Substitutions in a minibinder against a bacterial 8-oxo-dGTP diphosphatase

The starting design is a helical minibinder of 91 residues, modelled with its third and fourth helices against a bacterial 8-oxo-dGTP diphosphatase. Both the structures and the effects on binding described here are computed, and none is measured.

Target sequence: MVSDQSPVNVVAGVLWRAGRLLVTRRADDDPLGPVWEFPGGKVEPGETPARALARELREELGVDVEVGEELERIRHDYDHVSITLIVLRCPRFAGEPEGREGQALAWLRPDELADYRFPAADAQLLARLPALAVRWAAEGGV

Starting design: SKLSEEELDELVDKLIEVYLKYKEKAKEEPEKFEEYMKEMYEEIKKVNPIYAFAVMIMFKFLNMNMVFGGEDVSEEMARRMLKNLIRQLQQ

This is the structural model for those sequences.
């Protein structure tokens, strides 16, 4: 494994609808069971995080999102790569999400998240989401 | 009400000790994972009840990944994540 690769920026979107958060799971053959994630992808050179997220969600889910506030920006150092995870709120979107790349979708309440497997990189966001969801419900539930 | 940096470091040290204790227990006896996460939560509450629920969630997800074949984060990374979480909760 080569450790000379440039740091990678990854975006993930938090889509909120009717008290639920959109998570996805790749079609997989993982012997330990499915791993869920927040939808997103790599930021391309010259691309802002917001543009990258909008592009990825259109491609993967077929939705046009309004990209809102940055919720998280944290660097995760692994043995062979450093990843900066940038999590963005998506308060509004047009279209009905569908797994255009074969992924499964689920709309989970914040209190259901602990029942699912997520990558370790999401642990900080997952810890915050119950409190964020209370705030977002008070703002009118978008 | 905000913790000084020294107070934050002391809190993080105590919480990381709890995390590492239950990481080891759950690794050795994965069939007792849920039992250990409940015990871990009780210990977290004794250290700091204000942030305990959020900290428990973070540690449970980190331990779930380590125990069940996901990526195991280093202690240094776990400390960084925990410190950042607590700072965000104080805002």
């Amino acid at each position: 494994m080569v450790s000379d690769q440039s740091p990678v920026n990854v975006v993930a979107g938090v889509l909120w609808r009717a008290g639920r958060l959109l998570v996805t799971r790749r079609a997989d053959d993982d012997p330990l069971g499915p791993v869920w994630e927040f939808p997103g992808g790599k930021v391309e050179p010259g691309e802002t995080p917001a543009r990258a997220l909008a592009r990825e969600l259109r491609e993967e889910l077929g939705v046009d999102v309004e990209v809102g506030e940055e919720l998280e920006r944290i660097r995760h150092d692994y043995d062979h790569v450093s990843i900066t995870l940038i999590v963005l709120r998506c308060p509004r979107f047009a279209g009905e999400p569908e797994g255009r790349e074969g992924q499964a979708l689920a709309w989970l309440r914040p209190d259901e998240l602990a029942d699912y497997r997520f990558p370790a990189a999401d642990a900080q966001l997952l810890a915050r989401l119950p409190a964020l969801a209370v705030r977002w419900a008070a703002e009118g539930g978008v | 009400s905000k913790l000084s940096e020294e107070e934050l470091d002391e809190l993080v040290d105590k919480l990381i000790e709890v995390y590492l204790k239950y990481k080891e227990k759950a690794k050795e006896e994965p069939e007792k994972f849920e039992e250990y996460m409940k015990e871990m939560y009780e210990e977290i509450k004794k250290v700091n009840p204000i942030y305990a629920f959020a900290v428990m969630i973070m540690f449970k997800f980190l331990n779930m990944n380590m125990v069940f074949g996901g990526e195991d984060v280093s202690e240094e990374m776990a400390r960084r994540m925990l410190k950042n979480l607590i700072r965000q909760l104080q805002q």

On the binder's third helix, Phe53, Ile57, Met58, Phe61 and Leu62 cover a largely nonpolar target surface between Leu113 and Pro130, while Asn65 hydrogen bonds to the backbone of target Phe118. On the fourth helix, Met77 and Met81 reach the target strand carrying Ile74 and His76, and Leu85 and Gln88 meet the target helix around Arg128. Each design is built from and compared with the template, the best design up to that point, which at first is the starting design.

Changing leucine 85 to histidine gives a far poorer predicted binder. Leu85 rests against target Ala127 and Arg128, and with histidine the binder cannot be placed reliably. A polar ring may be a poor match for an alanine methyl group and the hydrocarbon stem of an arginine.

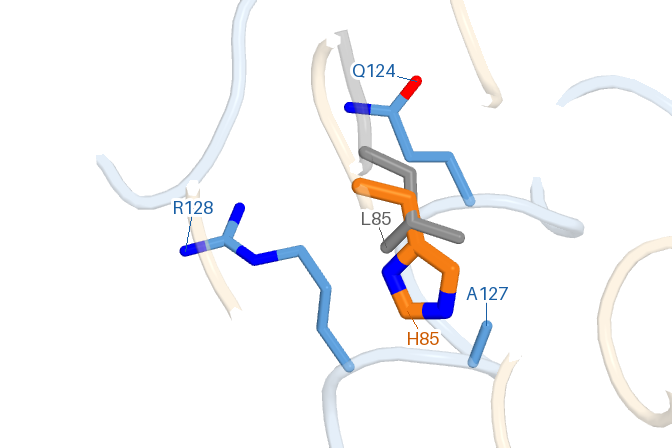
Leucine 85 to histidine near target Gln124, Ala127 and Arg128, with the old side chain gray, the new one orange and target residues blue. Only one of the repeated predictions is pictured each time, with dashes for its possible hydrogen bonds; the text counts only contacts that most of the models share.

The next design combines phenylalanine 61 to proline, glycine 69 to alanine and glutamate 71 to arginine, and is a much poorer predicted binder. In the template, Phe61 lies among target Leu113, Ala114, Phe118, Ala123 and Leu126, Gly69 grazes Leu32, and Glu71 leans on Tyr78. No dependable complex emerges afterwards. Proline removes an aromatic ring and tends to break helices, making it a plausible cause, though the three substitutions are not separated.

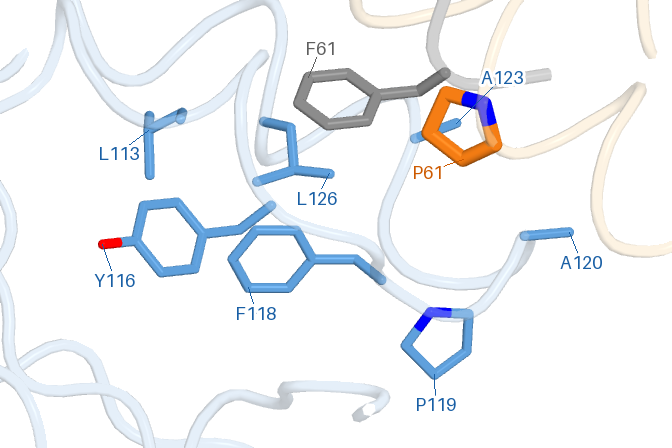
Phenylalanine 61 to proline, with target Leu113, Phe118, Ala123 and Leu126.

With leucine 85 changed to tyrosine, the design is a far poorer predicted binder. The fit against target Ala127 and Arg128 gives way to an uncertain arrangement. Tyrosine has plenty of nonpolar surface, so its bulk and flat shape may be the difficulty.

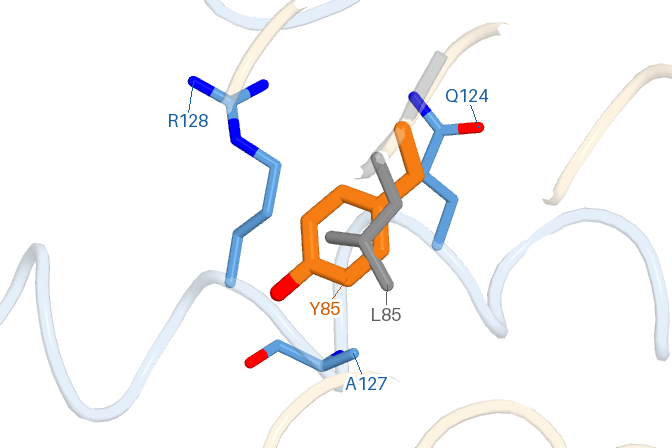
Leucine 85 to tyrosine beside target Gln124, Ala127 and Arg128.

Methionine 64 to leucine, methionine 77 to leucine and leucine 85 to alanine together make a much poorer predicted binder. The original side chains meet target Arg117, His76 and the Ala127–Arg128 pair, respectively, and the new design has no well-defined placement. Alanine could leave a gap and the branched leucines could fit less easily than flexible methionines, but their separate effects are unknown.

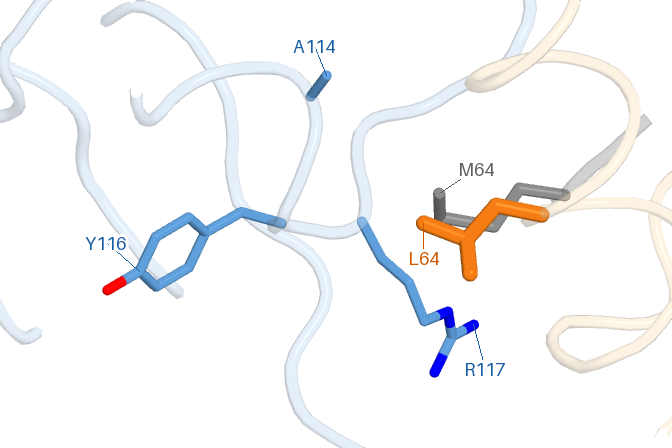
Methionine 64 to leucine near target Ala114, Tyr116 and Arg117.

A design with alanine 54 to isoleucine, lysine 60 to glycine and phenylalanine 68 to glycine is a far poorer predicted binder. The old residues only brush the target, Ala54 at Ala127, Lys60 at Ala114, and Phe68 at Leu32 and Arg117, yet the modelled complex becomes unreliable. Such light contacts explain little. The two glycines may loosen the third helix, or isoleucine may crowd the interface.

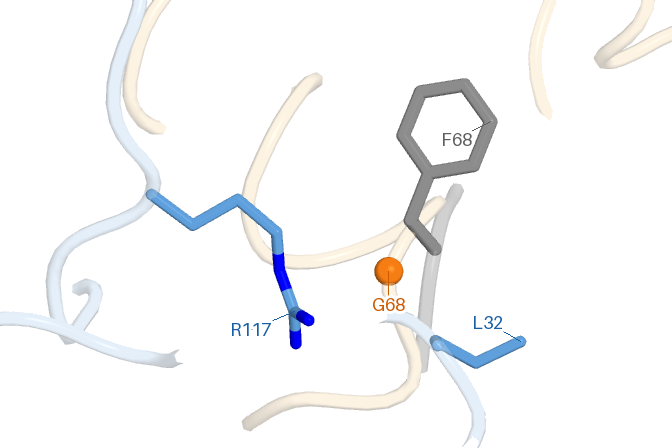
Phenylalanine 68 to glycine, with target Leu32 and Arg117.

Substituting phenylalanine 68 to glutamate yields a better predicted binder. The ring only skims target Leu32 and Arg117, and glutamate keeps just a light touch with Arg117. Elsewhere, binder Met81 loses target His76. An acid near an arginine may suit this edge better than an underused hydrophobic ring, although no salt bridge appears. This design becomes the template.

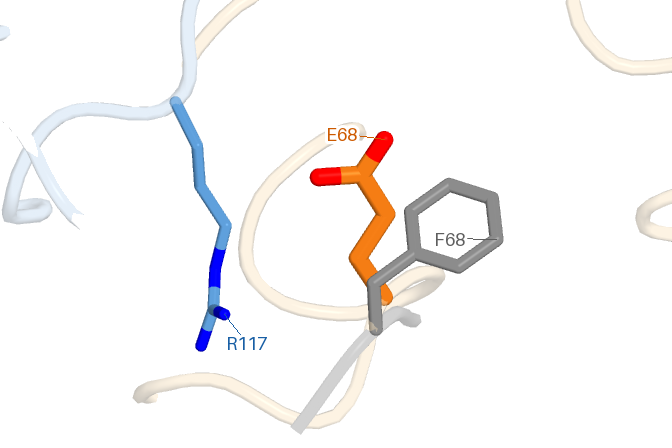
Phenylalanine 68 to glutamate next to target Arg117.

Methionine 81 to threonine produces a much poorer predicted binder. On this template Met81 spans target Ile74, Ala123 and Gln124, linking the strand to the helix, whereas threonine reaches only Gln124. Binder Asn65 gains contact with target Pro119, apparently without compensating. The position seems to need methionine's nonpolar length.

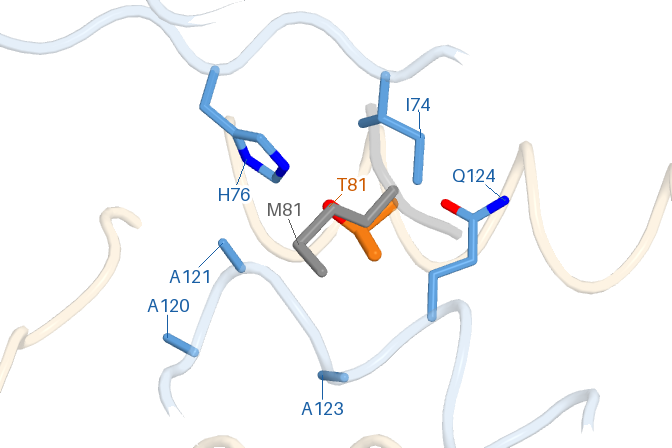
Methionine 81 to threonine among target Ile74, His76, Ala123 and Gln124.

When asparagine 65 changes to leucine, the result is a far poorer predicted binder. Asn65 hydrogen bonds to the backbone of target Phe118 and touches Ala120. Leucine keeps Ala120 and adds Arg117, but cannot make the bond, and binder Phe61 loses target Leu113. The bulkier side chain may hold the third helix away from the target loop.

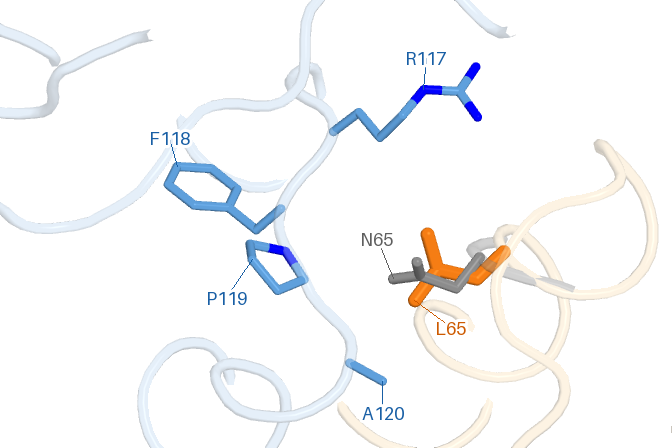
Asparagine 65 to leucine against target Arg117, Phe118, Pro119 and Ala120.

Leucine 85 to lysine makes the design a much poorer predicted binder. With leucine gone from target Ala127 and Arg128, no trustworthy arrangement is found. Lysine would bring a positive charge into a nonpolar contact beside an arginine, which is probably unfavorable.

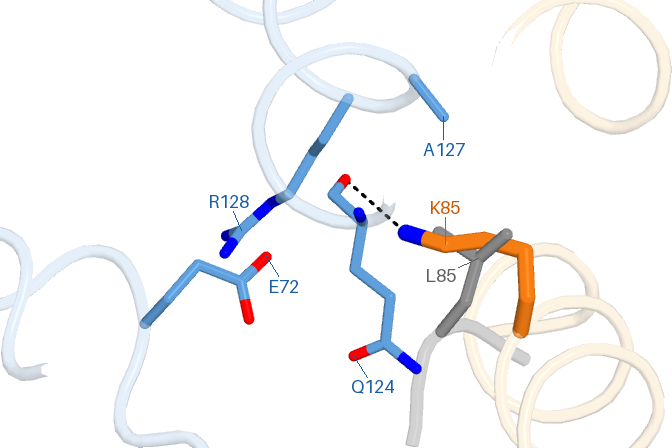
Leucine 85 to lysine near target Glu72, Gln124, Ala127 and Arg128.

Alanine 54 to threonine leaves the design about as good a predicted binder as the template. Threonine firms up alanine's faint contact with target Ala127, but binder Leu85 loses that same residue and Gln88 loses its hydrogen bond to target Gln124. Binder Met81 regains target His76, while binder Arg80 meets target Ile74 and nears the like charge of Arg75. Gains and losses appear to cancel, and the template keeps alanine.

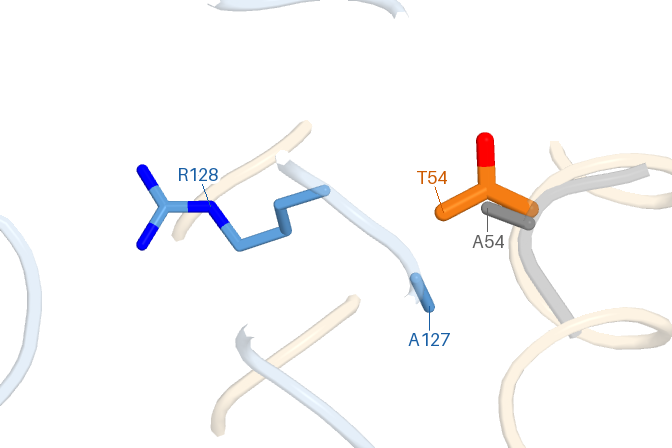
Alanine 54 to threonine beside target Ala127 and Arg128.

Combining asparagine 65 to tyrosine, glycine 70 to glutamate and methionine 77 to isoleucine gives a far poorer predicted binder. In the template, Asn65 bonds to target Phe118, Met77 lies against target Ile74 and His76, and Gly70 sits in a binder loop without lasting target contact. The new design has no reliable position. Tyrosine may crowd the target loop, or the binder's loop may need glycine's flexibility, but no single cause is isolated.

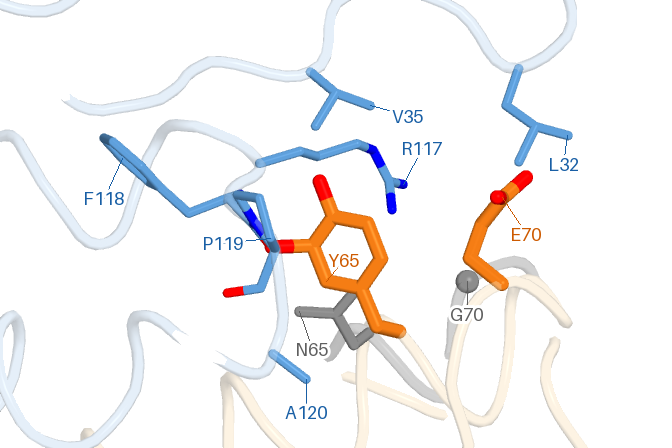
Asparagine 65 to tyrosine and glycine 70 to glutamate, with target Leu32, Arg117, Phe118 and Ala120.

Leucine 85 to histidine, now on the template carrying Glu68, gives a much poorer predicted binder. Once more, the contact with target Ala127 and Arg128 is replaced by an uncertain complex. The substitution on the third helix evidently does not make this site tolerant of a polar ring.

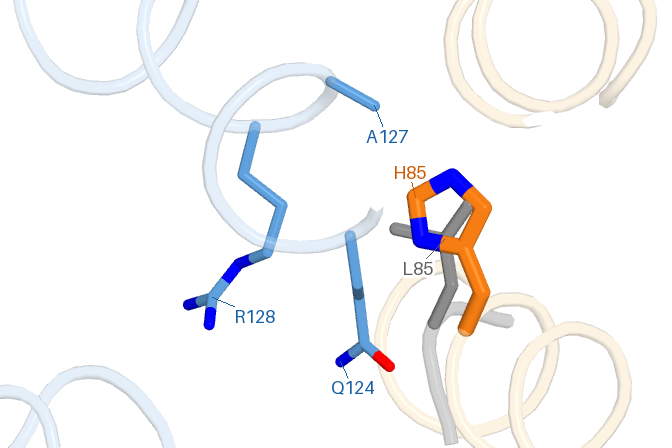
Leucine 85 to histidine, with target Gln124, Ala127 and Arg128.

Methionine 58 to phenylalanine, methionine 77 to lysine and glutamine 88 to leucine together give a better predicted binder. Phe58 keeps methionine's contacts with target Ala123 and Gln124. Lys77 gives up target Ile74 but stays against His76 and hydrogen bonds to it. Leu88 remains on target Arg128 without glutamine's bond to Gln124. Elsewhere, binder Leu62 loses target Ala120, and binder Arg80 loses its salt bridge to target Asp77. The new hydrogen bond or the more hydrophobic side chains could be responsible, and all three substitutions enter the template.

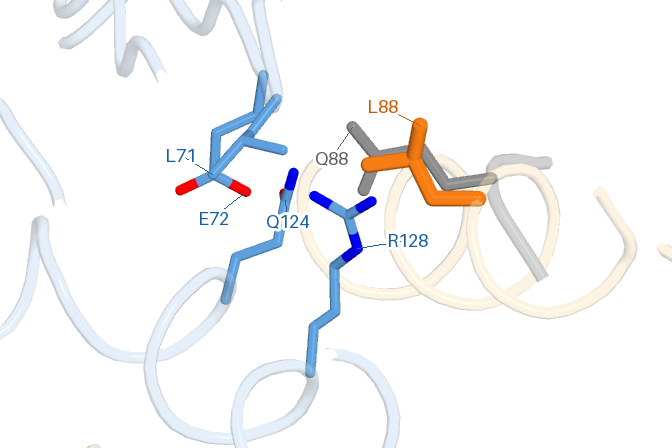
Glutamine 88 to leucine near target Leu71, Glu72, Gln124 and Arg128.

Changing lysine 77 to alanine gives a poorer predicted binder. Lysine both touches target His76 and hydrogen bonds to it, while alanine makes no sustained contact. This suggests that reaching the strand matters, though it does not show that lysine outperforms the earlier methionine.

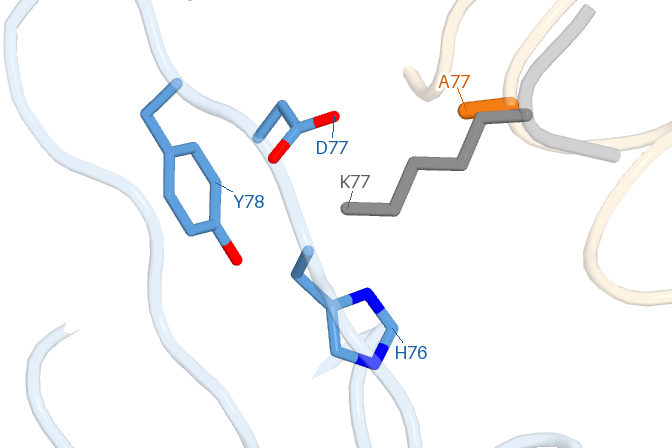
Lysine 77 to alanine opposite target His76, Asp77 and Tyr78.

The design with asparagine 65 to alanine is a better predicted binder. Alanine gives up hydrogen bonds to the backbone of target Phe118 and Ala120 but still touches Ala120. Binder Leu62 regains that residue, and binder Glu71 now bonds to its backbone. Since alanine also lacks asparagine's bonds, leucine's earlier result more likely reflects size. A small, helix-favoring residue may let its neighbors settle closer. Ala65 joins the template.

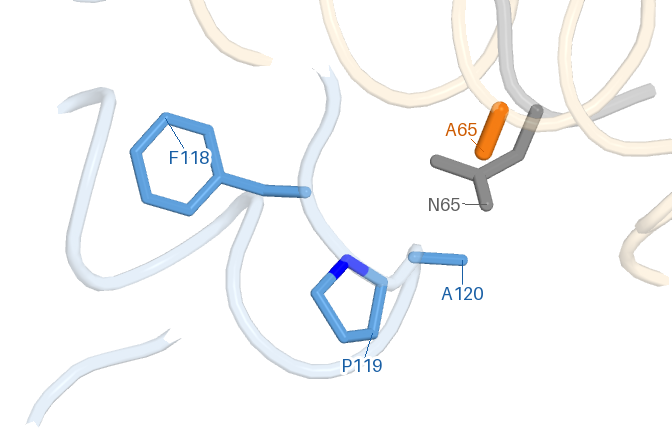
Asparagine 65 to alanine beside target Phe118, Pro119 and Ala120.

Leucine 85 to isoleucine results in a far poorer predicted binder. Here leucine meets target Gln124, Ala127 and Arg128, and isoleucine retains only Gln124. Binder Phe58 also loses target Gln124, and binder Met81 loses target His76. The two isomers are similarly hydrophobic, so shape probably decides, with isoleucine branching closer to the backbone.

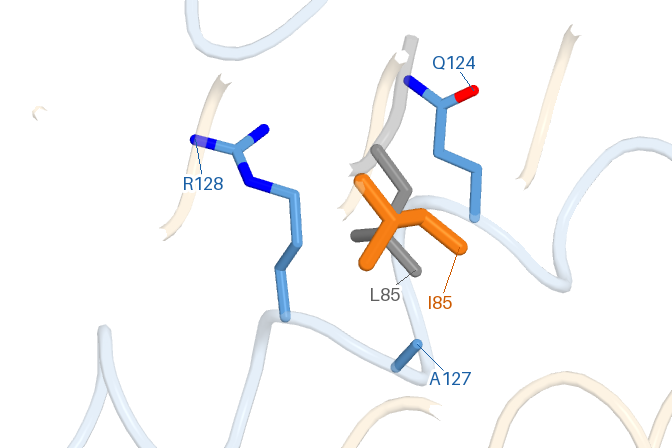
Leucine 85 to isoleucine against target Gln124, Ala127 and Arg128.

With isoleucine 57 changed to tryptophan, the design is a much poorer predicted binder. Ile57 contacts target Ala127 and Pro130, but tryptophan keeps only Ala127. Binder Arg80 gains a bond to the backbone of target Arg75, while Glu71 loses its bond to target Ala120 and Leu85 loses target Ala127. Changes so far apart suggest that the large ring shifts the whole binder.

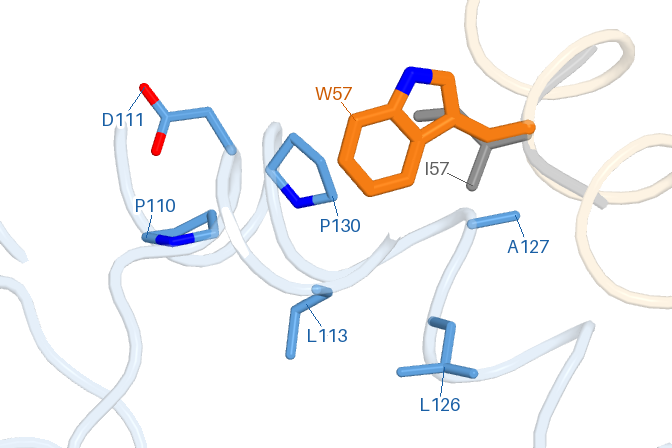
Isoleucine 57 to tryptophan near target Leu113, Leu126, Ala127 and Pro130.

The best design overall is the template carrying Phe58, Ala65, Glu68, Lys77 and Leu88. It is a far better predicted binder than the starting design, and its interface is modelled with confidence.

Final design: SKLSEEELDELVDKLIEVYLKYKEKAKEEPEKFEEYMKEMYEEIKKVNPIYAFAVMIFFKFLNMAMVEGGEDVSEEKARRMLKNLIRLLQQ

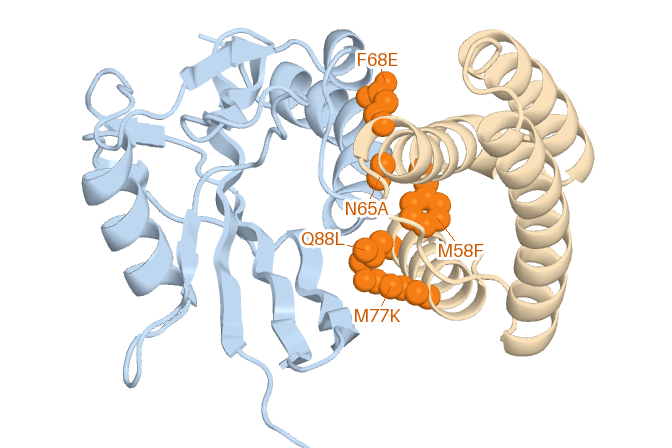
The whole final complex, with the target pale blue, the binder pale orange and side chains that differ from the start as orange spheres.

The predictions favor a closely fitted nonpolar face against the target helix from Ala120 to Pro130. Binder Phe61 has the broadest contact, reaching target Leu113 and Phe118 as well, with Phe53, Ile57, Phe58, Leu62 and Leu88 completing the surface. Position 85 favors leucine in particular, position 57 isoleucine over tryptophan, and position 65 a small side chain. Toward the target strand, long side chains are preferred, methionine at 81 and lysine at 77, both reaching His76. Polar residues suit the edges, where binder Glu68 bonds through its backbone to target Arg117, Glu71 to the backbone of Ala120, and Asn84 to Gln124.

The predictions argue against rings, positive charge or isoleucine's branching at 85, bulk at 57 and 65, and short side chains at 77 and 81. Proline and glycine in the third helix also seem best avoided, though that evidence comes only from combined substitutions.